Student: The target is a CENP-V/GFA domain-containing protein from Hyphomicrobiales: MGELTGKCLCGGVRLRVKGAIIGANHCHCESCRRATSSPVTSFFTVASQDGFLEGEPLRFFASSPGVKRGFCSHCGAPLSYQSDQRPGETDFYVMLLEEPAAITMRQHDHWNERVGWLNVVDDLPKDEG

The starting nanobody is: QVQLVETGGGLVQPGGSLRLSCTASGFDFELAYLNWVRQAPGKGLEWLSSIAGGRGYTTYADSVKGRFTISRDNAKNTLYLQMNSLQPDDTAVYFCARIVYSFEDGRIKYWGQGTQVTVSS

Predicted structure:
């Protein structure tokens, strides 16, 4: 319906998202854990045409073939993820949003890669990786 | 439908001052990351200053630091550049600009028509 907005930790990069939310998942994979220094991270997906970042500190890191990760060079906050395996789609981290509760999480991905001491209890589907 | 209109340019003597204005419409001005850039005759674009949205900070190129001040009036949707101690090397067309990264199209730059500043005896 309306536009979702968010920002990095320092406010130097702002996020604007419109259009439908295509996906929303908790990712347990090692790459996402290293990218955020967190045991799990939550992102949502939109068509790339519906995602926008604005601010001079925006930078991109090519973390592996076909993968591009956006981040803020001032505060280090991770912002976005794109993969050539999912053309036309862009992931953003839910916690960037001013109102993160606007996203309904749908599943856990790479469940087999989760850190054993983190006990997540919900009824969401758990996809093994 | 994004519009940016620069005004306030003109002829000024070395050492003089001008205040440029950029009136904006077609986007949420208060949250926008806004810039002043200039283009001297026969030269490429030179970034001068930026102001972040909200209560964000300002940044300046070394070439203008201490002489130029960027500011904004969110109630009037207007960006300003106060230029002091102008010298002949400041002669250029001055643009206000908004730069947005689209995950479909890449970097999108919105500019006005520019306003001419000429510093000459």
């Amino acid at each position: 319906m309306g536009e979702l907005t968010g920002k990095c930790l320092c406010g130097g990069v702002r996020l604007r998202v419109k259009g439908a939310i295509i996906g929303a998942n908790h990712c347990h994979c090692e790459s996402c854990r290293r990218a955020t220094s967190s045991p799990v991270t939550s992102f949502f997906t939109v068509a790339s045409q519906d995602g926008f970042l604005e601010g001079e500190p925006l930078r991109f890191f090519a973390s592996s073939p076909g993968v591009k990760r956006g981040f803020c060079s001032h505060c280090g906050a991770p912002l976005s993820y794109q993969s050539d395996q999912r053309p036309g789609e862009t992931d953003f981290y839910v916690m960037l949003l001013e109102e993160p509760a606007a996203i309904t999480m749908r599943q856990h991905d790479h469940w087999n890669e989760r850190v054993g001491w983190l006990n997540v209890v919900d009824d969401l589907p758990k996809d093994e990786g | 439908q994004v519009q940016l209109v620069e005004t306030g340019g003109g002829l000024v003597q070395p050492g003089g001052s001008l205040r440029l204005s950029c009136t904006a419409s077609g986007f949420d001005f208060e949250l926008a990351y806004l810039n002043w850039v200039r283009q001297a005759p026969g030269k490429g674009l030179e970034w001068l200053s930026s102001i972040a949205g909200g209560r964000g900070y300002t940044t300046y190129a070394d070439s203008v630091k201490g002489r130029f001040t960027i500011s904004r009036d969110n109630a009037k949707n207007t960006l300003y550049l106060q230029m002091n101690s102008l010298q002949p090397d400041d002669t250029a067309v001055y643009f206000c600009a908004r730069i947005v990264y689209s995950f479909e199209d890449g970097r999108i730059k919105y500019w006005g028509q520019g306003t001419q500043v000429t510093v000459s005896s």

All structures and binding changes here are computed by a model, not measured.

Numbering each chain sequentially, what do the binder substitutions p.Tyr33Phe, p.Gly54Asp, p.Phe103Met and p.Glu104Ala do?

Tutor: They are predicted to impair binding greatly, and the model cannot place the variant reliably. Originally, binder Phe103 fills a pocket lined by target Leu53, Phe60 and Phe92, while binder Tyr33 lies against target Glu54 through Glu56. Disturbing either site could be responsible.

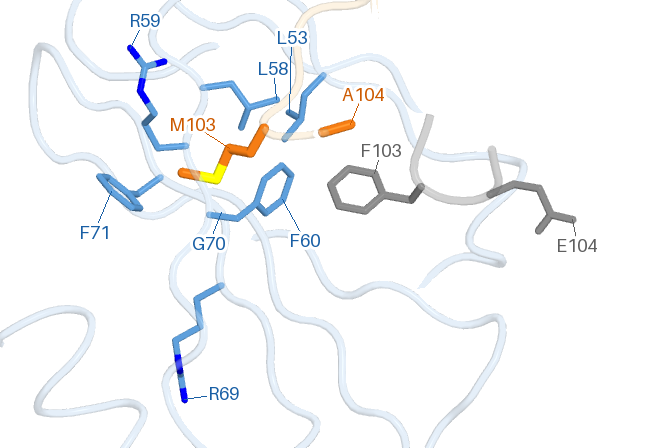
p.Phe103Met and p.Glu104Ala are overlaid on the earlier pose near target Leu53 and Phe60, with old side chains gray, new ones orange and target residues blue. Only one of the repeated predictions is pictured each time, with dashes for its possible hydrogen bonds; only those that persist from model to model count as bonds in the text.

Student: What about p.Gly54Glu, p.Val100Tyr and p.Tyr101Asp?

Tutor: A large predicted loss, again without a trustworthy pose. Binder Val100 normally touches target Phe52, and binder Tyr101 rests on target Leu58 and Phe60. Extra bulk or charge may suit these nonpolar surfaces poorly.

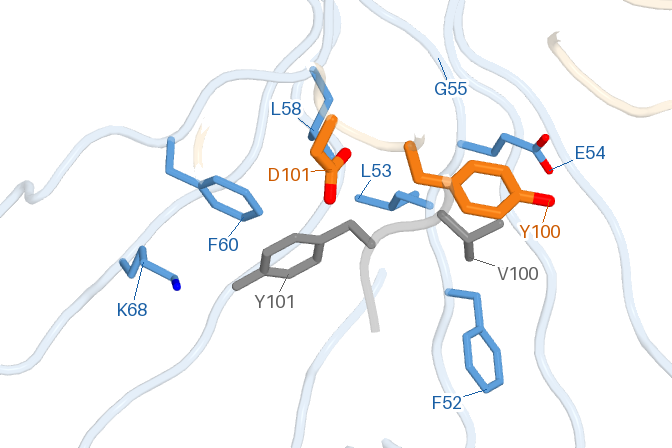
p.Tyr101Asp and p.Val100Tyr are overlaid on the earlier pose near target Phe52, Leu58 and Phe60.

Student: And p.Gly54Asp with p.Glu104Ala alone?

Tutor: This pair is predicted to boost binding greatly and gives the new parent sequence, implicating the other two substitutions in the first step. Binder Ala104 keeps the contact with target Gln49, while binder Asp54 only grazes target Lys7, so neither contact explains the gain. Binder Tyr33 does acquire a hydrogen bond to the backbone of target Gly11.

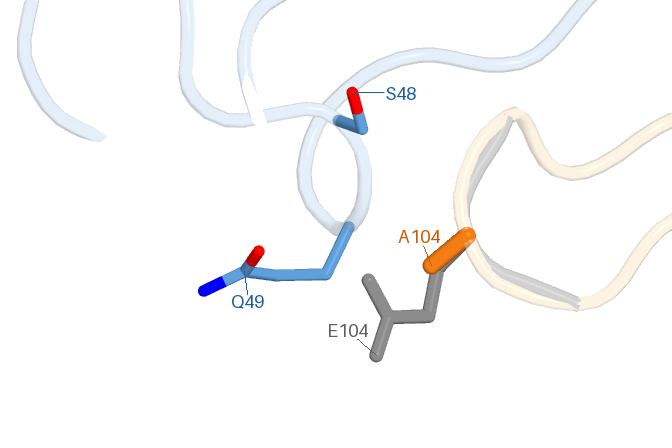
p.Glu104Ala is shown beside target Ser48 and Gln49.

Student: How do p.Glu30Ser, p.Tyr33Val and p.Phe103Leu fare?

Tutor: They are computed to be favorable and are carried forward. Binder Leu103 keeps the pocket occupied and adds a backbone hydrogen bond to target Gln82. Binder Val33 touches less than tyrosine did, but binder Asp54 now forms a salt bridge with target Arg14. Position 30 makes no lasting contact, and the credit cannot be divided.

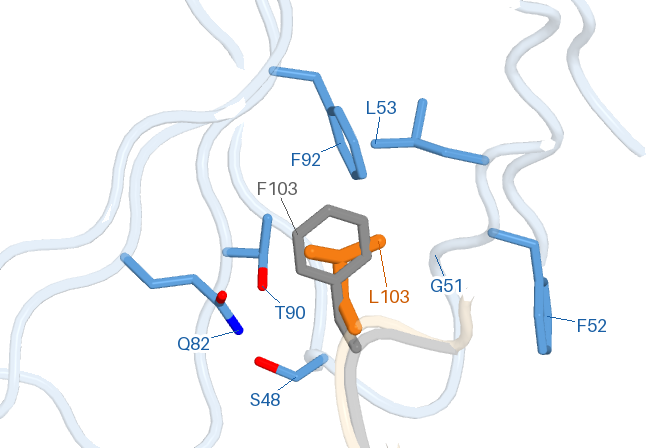
p.Phe103Leu is shown among target Leu53, Gln82 and Phe92.

Student: What follows from p.Tyr57His, p.Arg98Tyr and p.Leu103Asn?

Tutor: That variant is far less likely to bind, by the model, and its placement is uncertain. It alters binder Tyr57's fit against target His74, removes binder Arg98's salt bridge to target Glu54, and offers a polar amide to a largely nonpolar pocket. Any of these could matter.

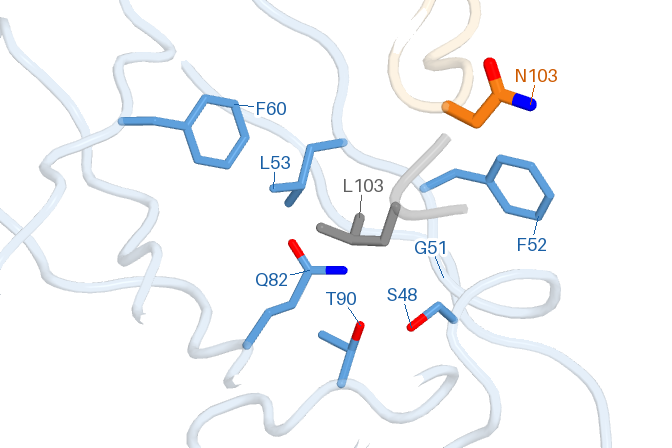
p.Leu103Asn is overlaid on the earlier pose near target Leu53, Phe60 and Gln82.

Student: And p.Arg55Gly, p.Ser102Asn, p.Asp105Leu and p.Lys109Thr?

Tutor: A predicted gain, so this becomes the parent sequence. Binder Asn102 keeps serine's contact with target Phe52 and adds a hydrogen bond to the backbone of target Gln49. Its longer reach is a plausible cause, since the other three positions make no persistent contact, but it is not tested alone.

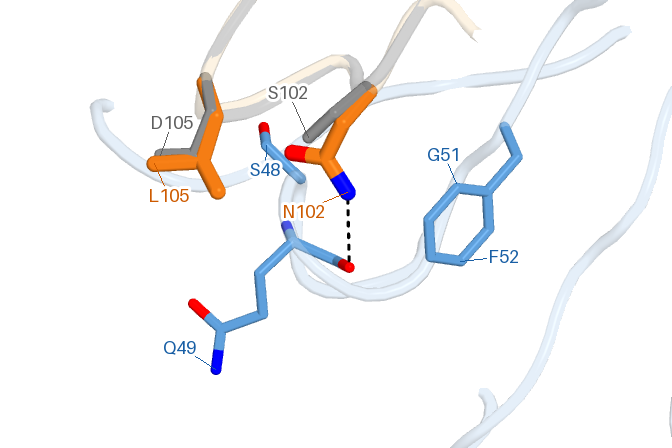
p.Ser102Asn and p.Asp105Leu are shown with target Gln49 and Phe52.

Student: What do p.Leu31Phe and p.Tyr101Asn do?

Tutor: They are predicted to diminish binding sharply. Binder Phe31 gains packing along target Arg14 through Arg16, but binder Asn101 loses tyrosine's contact with target Phe60 and hydrogen bond to target Lys68. Its backbone bond to target Leu53 survives, suggesting that the side chain matters too.

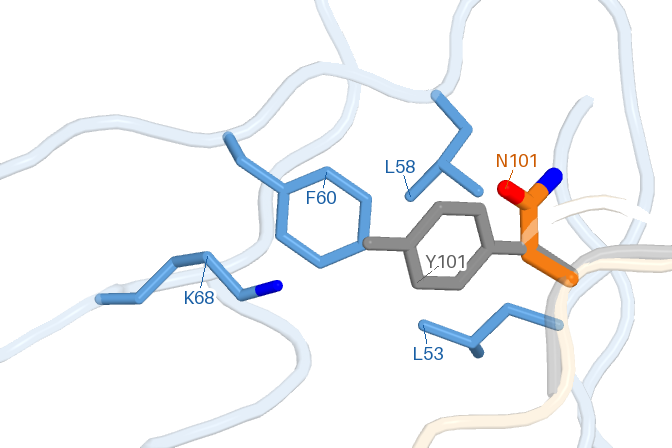
p.Tyr101Asn is shown with target Leu58, Phe60 and Lys68.

Student: How about p.Leu31Lys, p.Asp54Phe and p.Leu103Tyr?

Tutor: This step is computed to be very unfavorable. The salt bridge to target Arg14 disappears. Binder Tyr103 hydrogen-bonds to target Ser80 but gives up the backbone bonds to target Gly51 and Gln82, perhaps because it is too long to sit as leucine does.

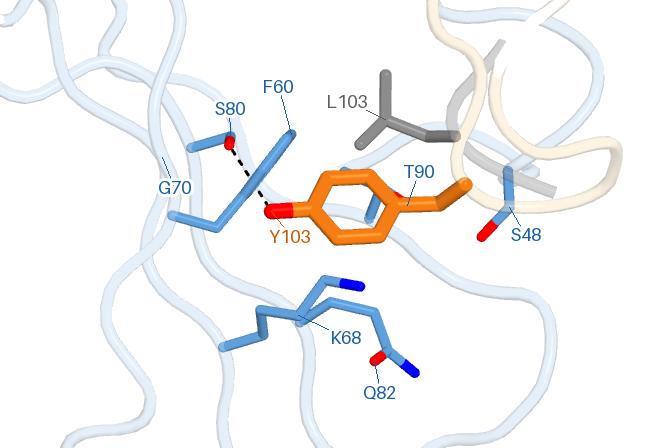
p.Leu103Tyr is shown with target Phe60, Ser80 and Gln82.

Student: And p.Asp54Gly with p.Arg98Tyr?

Tutor: A large predicted loss. The salt bridges to target Arg14 and Glu54 both vanish. Binder Tyr98 hydrogen-bonds to target Arg16 and Glu54 and removes a positive charge near that arginine, but this apparently cannot replace the charge pairs.

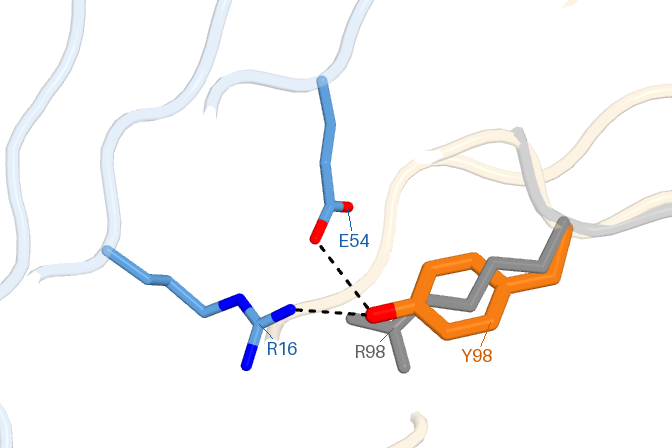
p.Arg98Tyr is shown with target Arg16 and Glu54.

Student: What happens with p.Val33Phe and p.Gly56Asp?

Tutor: They are predicted to impair binding. Binder Phe33 adds contacts with target Gly12 and Gly55, and binder Asp56 gains a salt bridge to target Arg14, so the contacts leave this result unexplained.

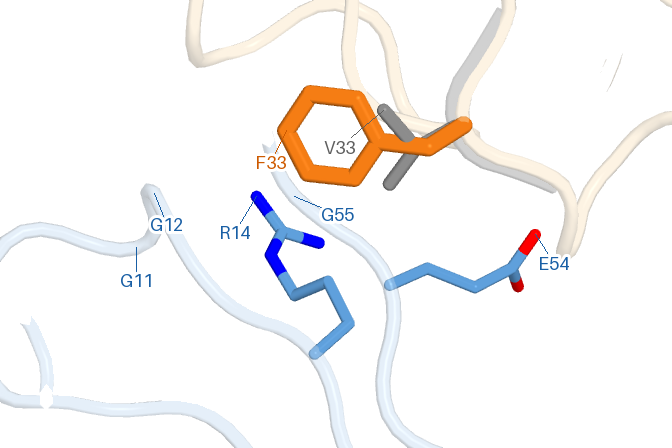
p.Val33Phe is shown with target Gly12, Arg14 and Glu54.

Student: And p.Leu31Phe, p.Val33Phe, p.Ala52Gly and p.Asn102Ser?

Tutor: By the model, this variant is much less likely to bind. Binder Ser102 loses the hydrogen bond to target Gln49, binder Phe33 leaves target Arg14, and binder Tyr57 comes away from target Cys10 and Gly11. New packing by binder Phe31 seems not to compensate.

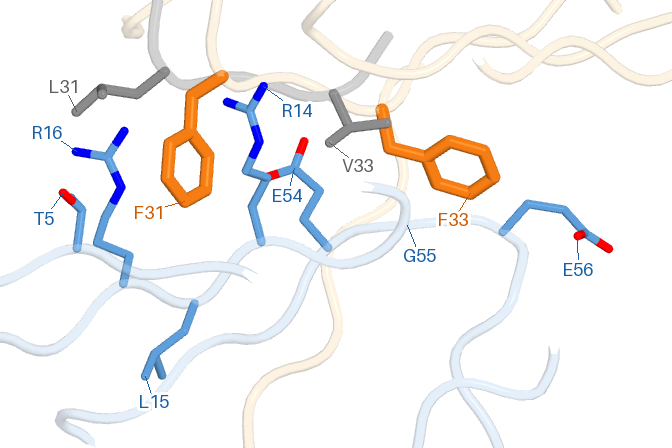
p.Val33Phe and p.Leu31Phe are shown with target Arg14, Arg16 and Glu54.

Student: What about p.Leu31Ile, p.Ile99Gly, p.Tyr101Phe and p.Leu103Ala?

Tutor: Together they are computed to be strongly unfavorable. Binder Ala103 reaches only target Gln82, and binder Phe101 lacks the hydroxyl that bonded to target Lys68. These losses probably outweigh the modest new contacts at binder positions 31 and 99.

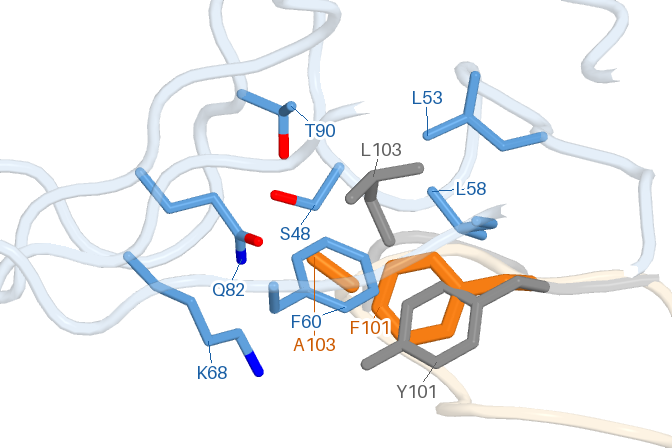
p.Leu103Ala and p.Tyr101Phe are shown with target Phe60, Lys68 and Gln82.

Student: How do p.Val100Ile and p.Leu103Val compare with the parent sequence?

Tutor: They bring a predicted loss. Binder Ile100 keeps the same partners, whereas binder Val103 no longer reaches target Phe52, Leu53, Phe60 or Phe92. Valine is likely too short for this pocket.

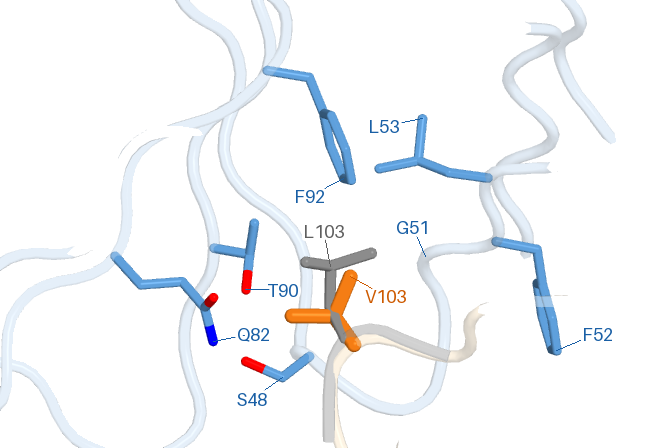
p.Leu103Val is shown with target Phe52, Leu53 and Phe92.

Student: And p.Val33Phe with p.Ala52Gly?

Tutor: That pair is predicted to diminish binding greatly. Binder Phe33 trades target Arg14 for Gly55, and binder Gly52 loses alanine's faint touch on target Gly11 and Arg14. These small shifts hardly explain the size of the effect, though crowding by the ring or a looser loop might.

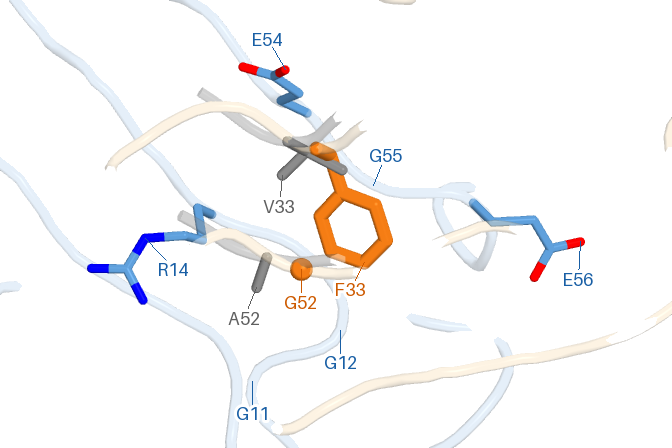
p.Val33Phe and p.Ala52Gly are shown with target Gly11, Arg14 and Gly55.

Student: What do p.Val33Phe, p.Leu103Gly and p.Thr109Ile give?

Tutor: A large predicted loss. Binder Gly103 retains only a backbone bond to target Gln82, and the emptied pocket is a likely cause. Binder Phe33 adds contacts, yet every variant carrying it fares worse. Position 109 stays away from the target.

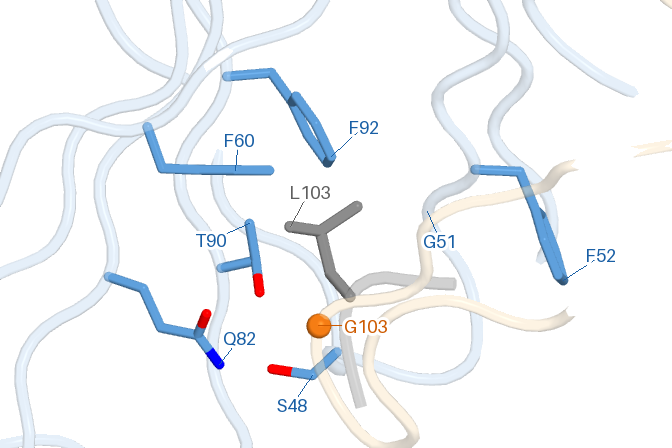
p.Leu103Gly is shown with target Phe60, Gln82 and Phe92.

Student: Which design comes out best?

Tutor: The parent sequence from the sixth step, which has a confidently modelled interface and is predicted to bind far better than the start. It carries p.Glu30Ser, p.Tyr33Val, p.Gly54Asp, p.Arg55Gly, p.Ser102Asn, p.Phe103Leu, p.Glu104Ala, p.Asp105Leu and p.Lys109Thr: QVQLVETGGGLVQPGGSLRLSCTASGFDFSLAVLNWVRQAPGKGLEWLSSIAGDGGYTTYADSVKGRFTISRDNAKNTLYLQMNSLQPDDTAVYFCARIVYNLALGRITYWGQGTQVTVSS

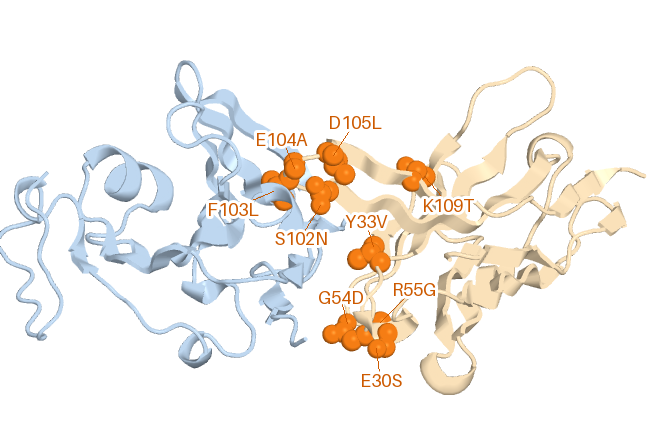
The final complex has the target pale blue, the binder pale orange and side chains differing from the start as orange spheres.

Student: So what does this target want from a binder?

Tutor: The predictions favor a CDR3 loop that pairs its backbone with target Ser48, Gly51 and Leu53. On that loop, they favor nonpolar Leu103 in the pocket, Tyr101 with both ring and hydroxyl, a hydrogen-bonding Asn102, and small Val100 and Ala104 alongside.

Elsewhere, they favor opposite charges, with binder Asp54 facing target Arg14 and binder Arg98 facing target Glu54, plus compact binder Val33 and aromatic binder Tyr57 against target His74.

They disfavor variants with short or polar residues at binder position 103, phenylalanine at 33, a replaced Tyr101 or broken salt bridges. Because the substitutions come in groups, each preference remains an inference.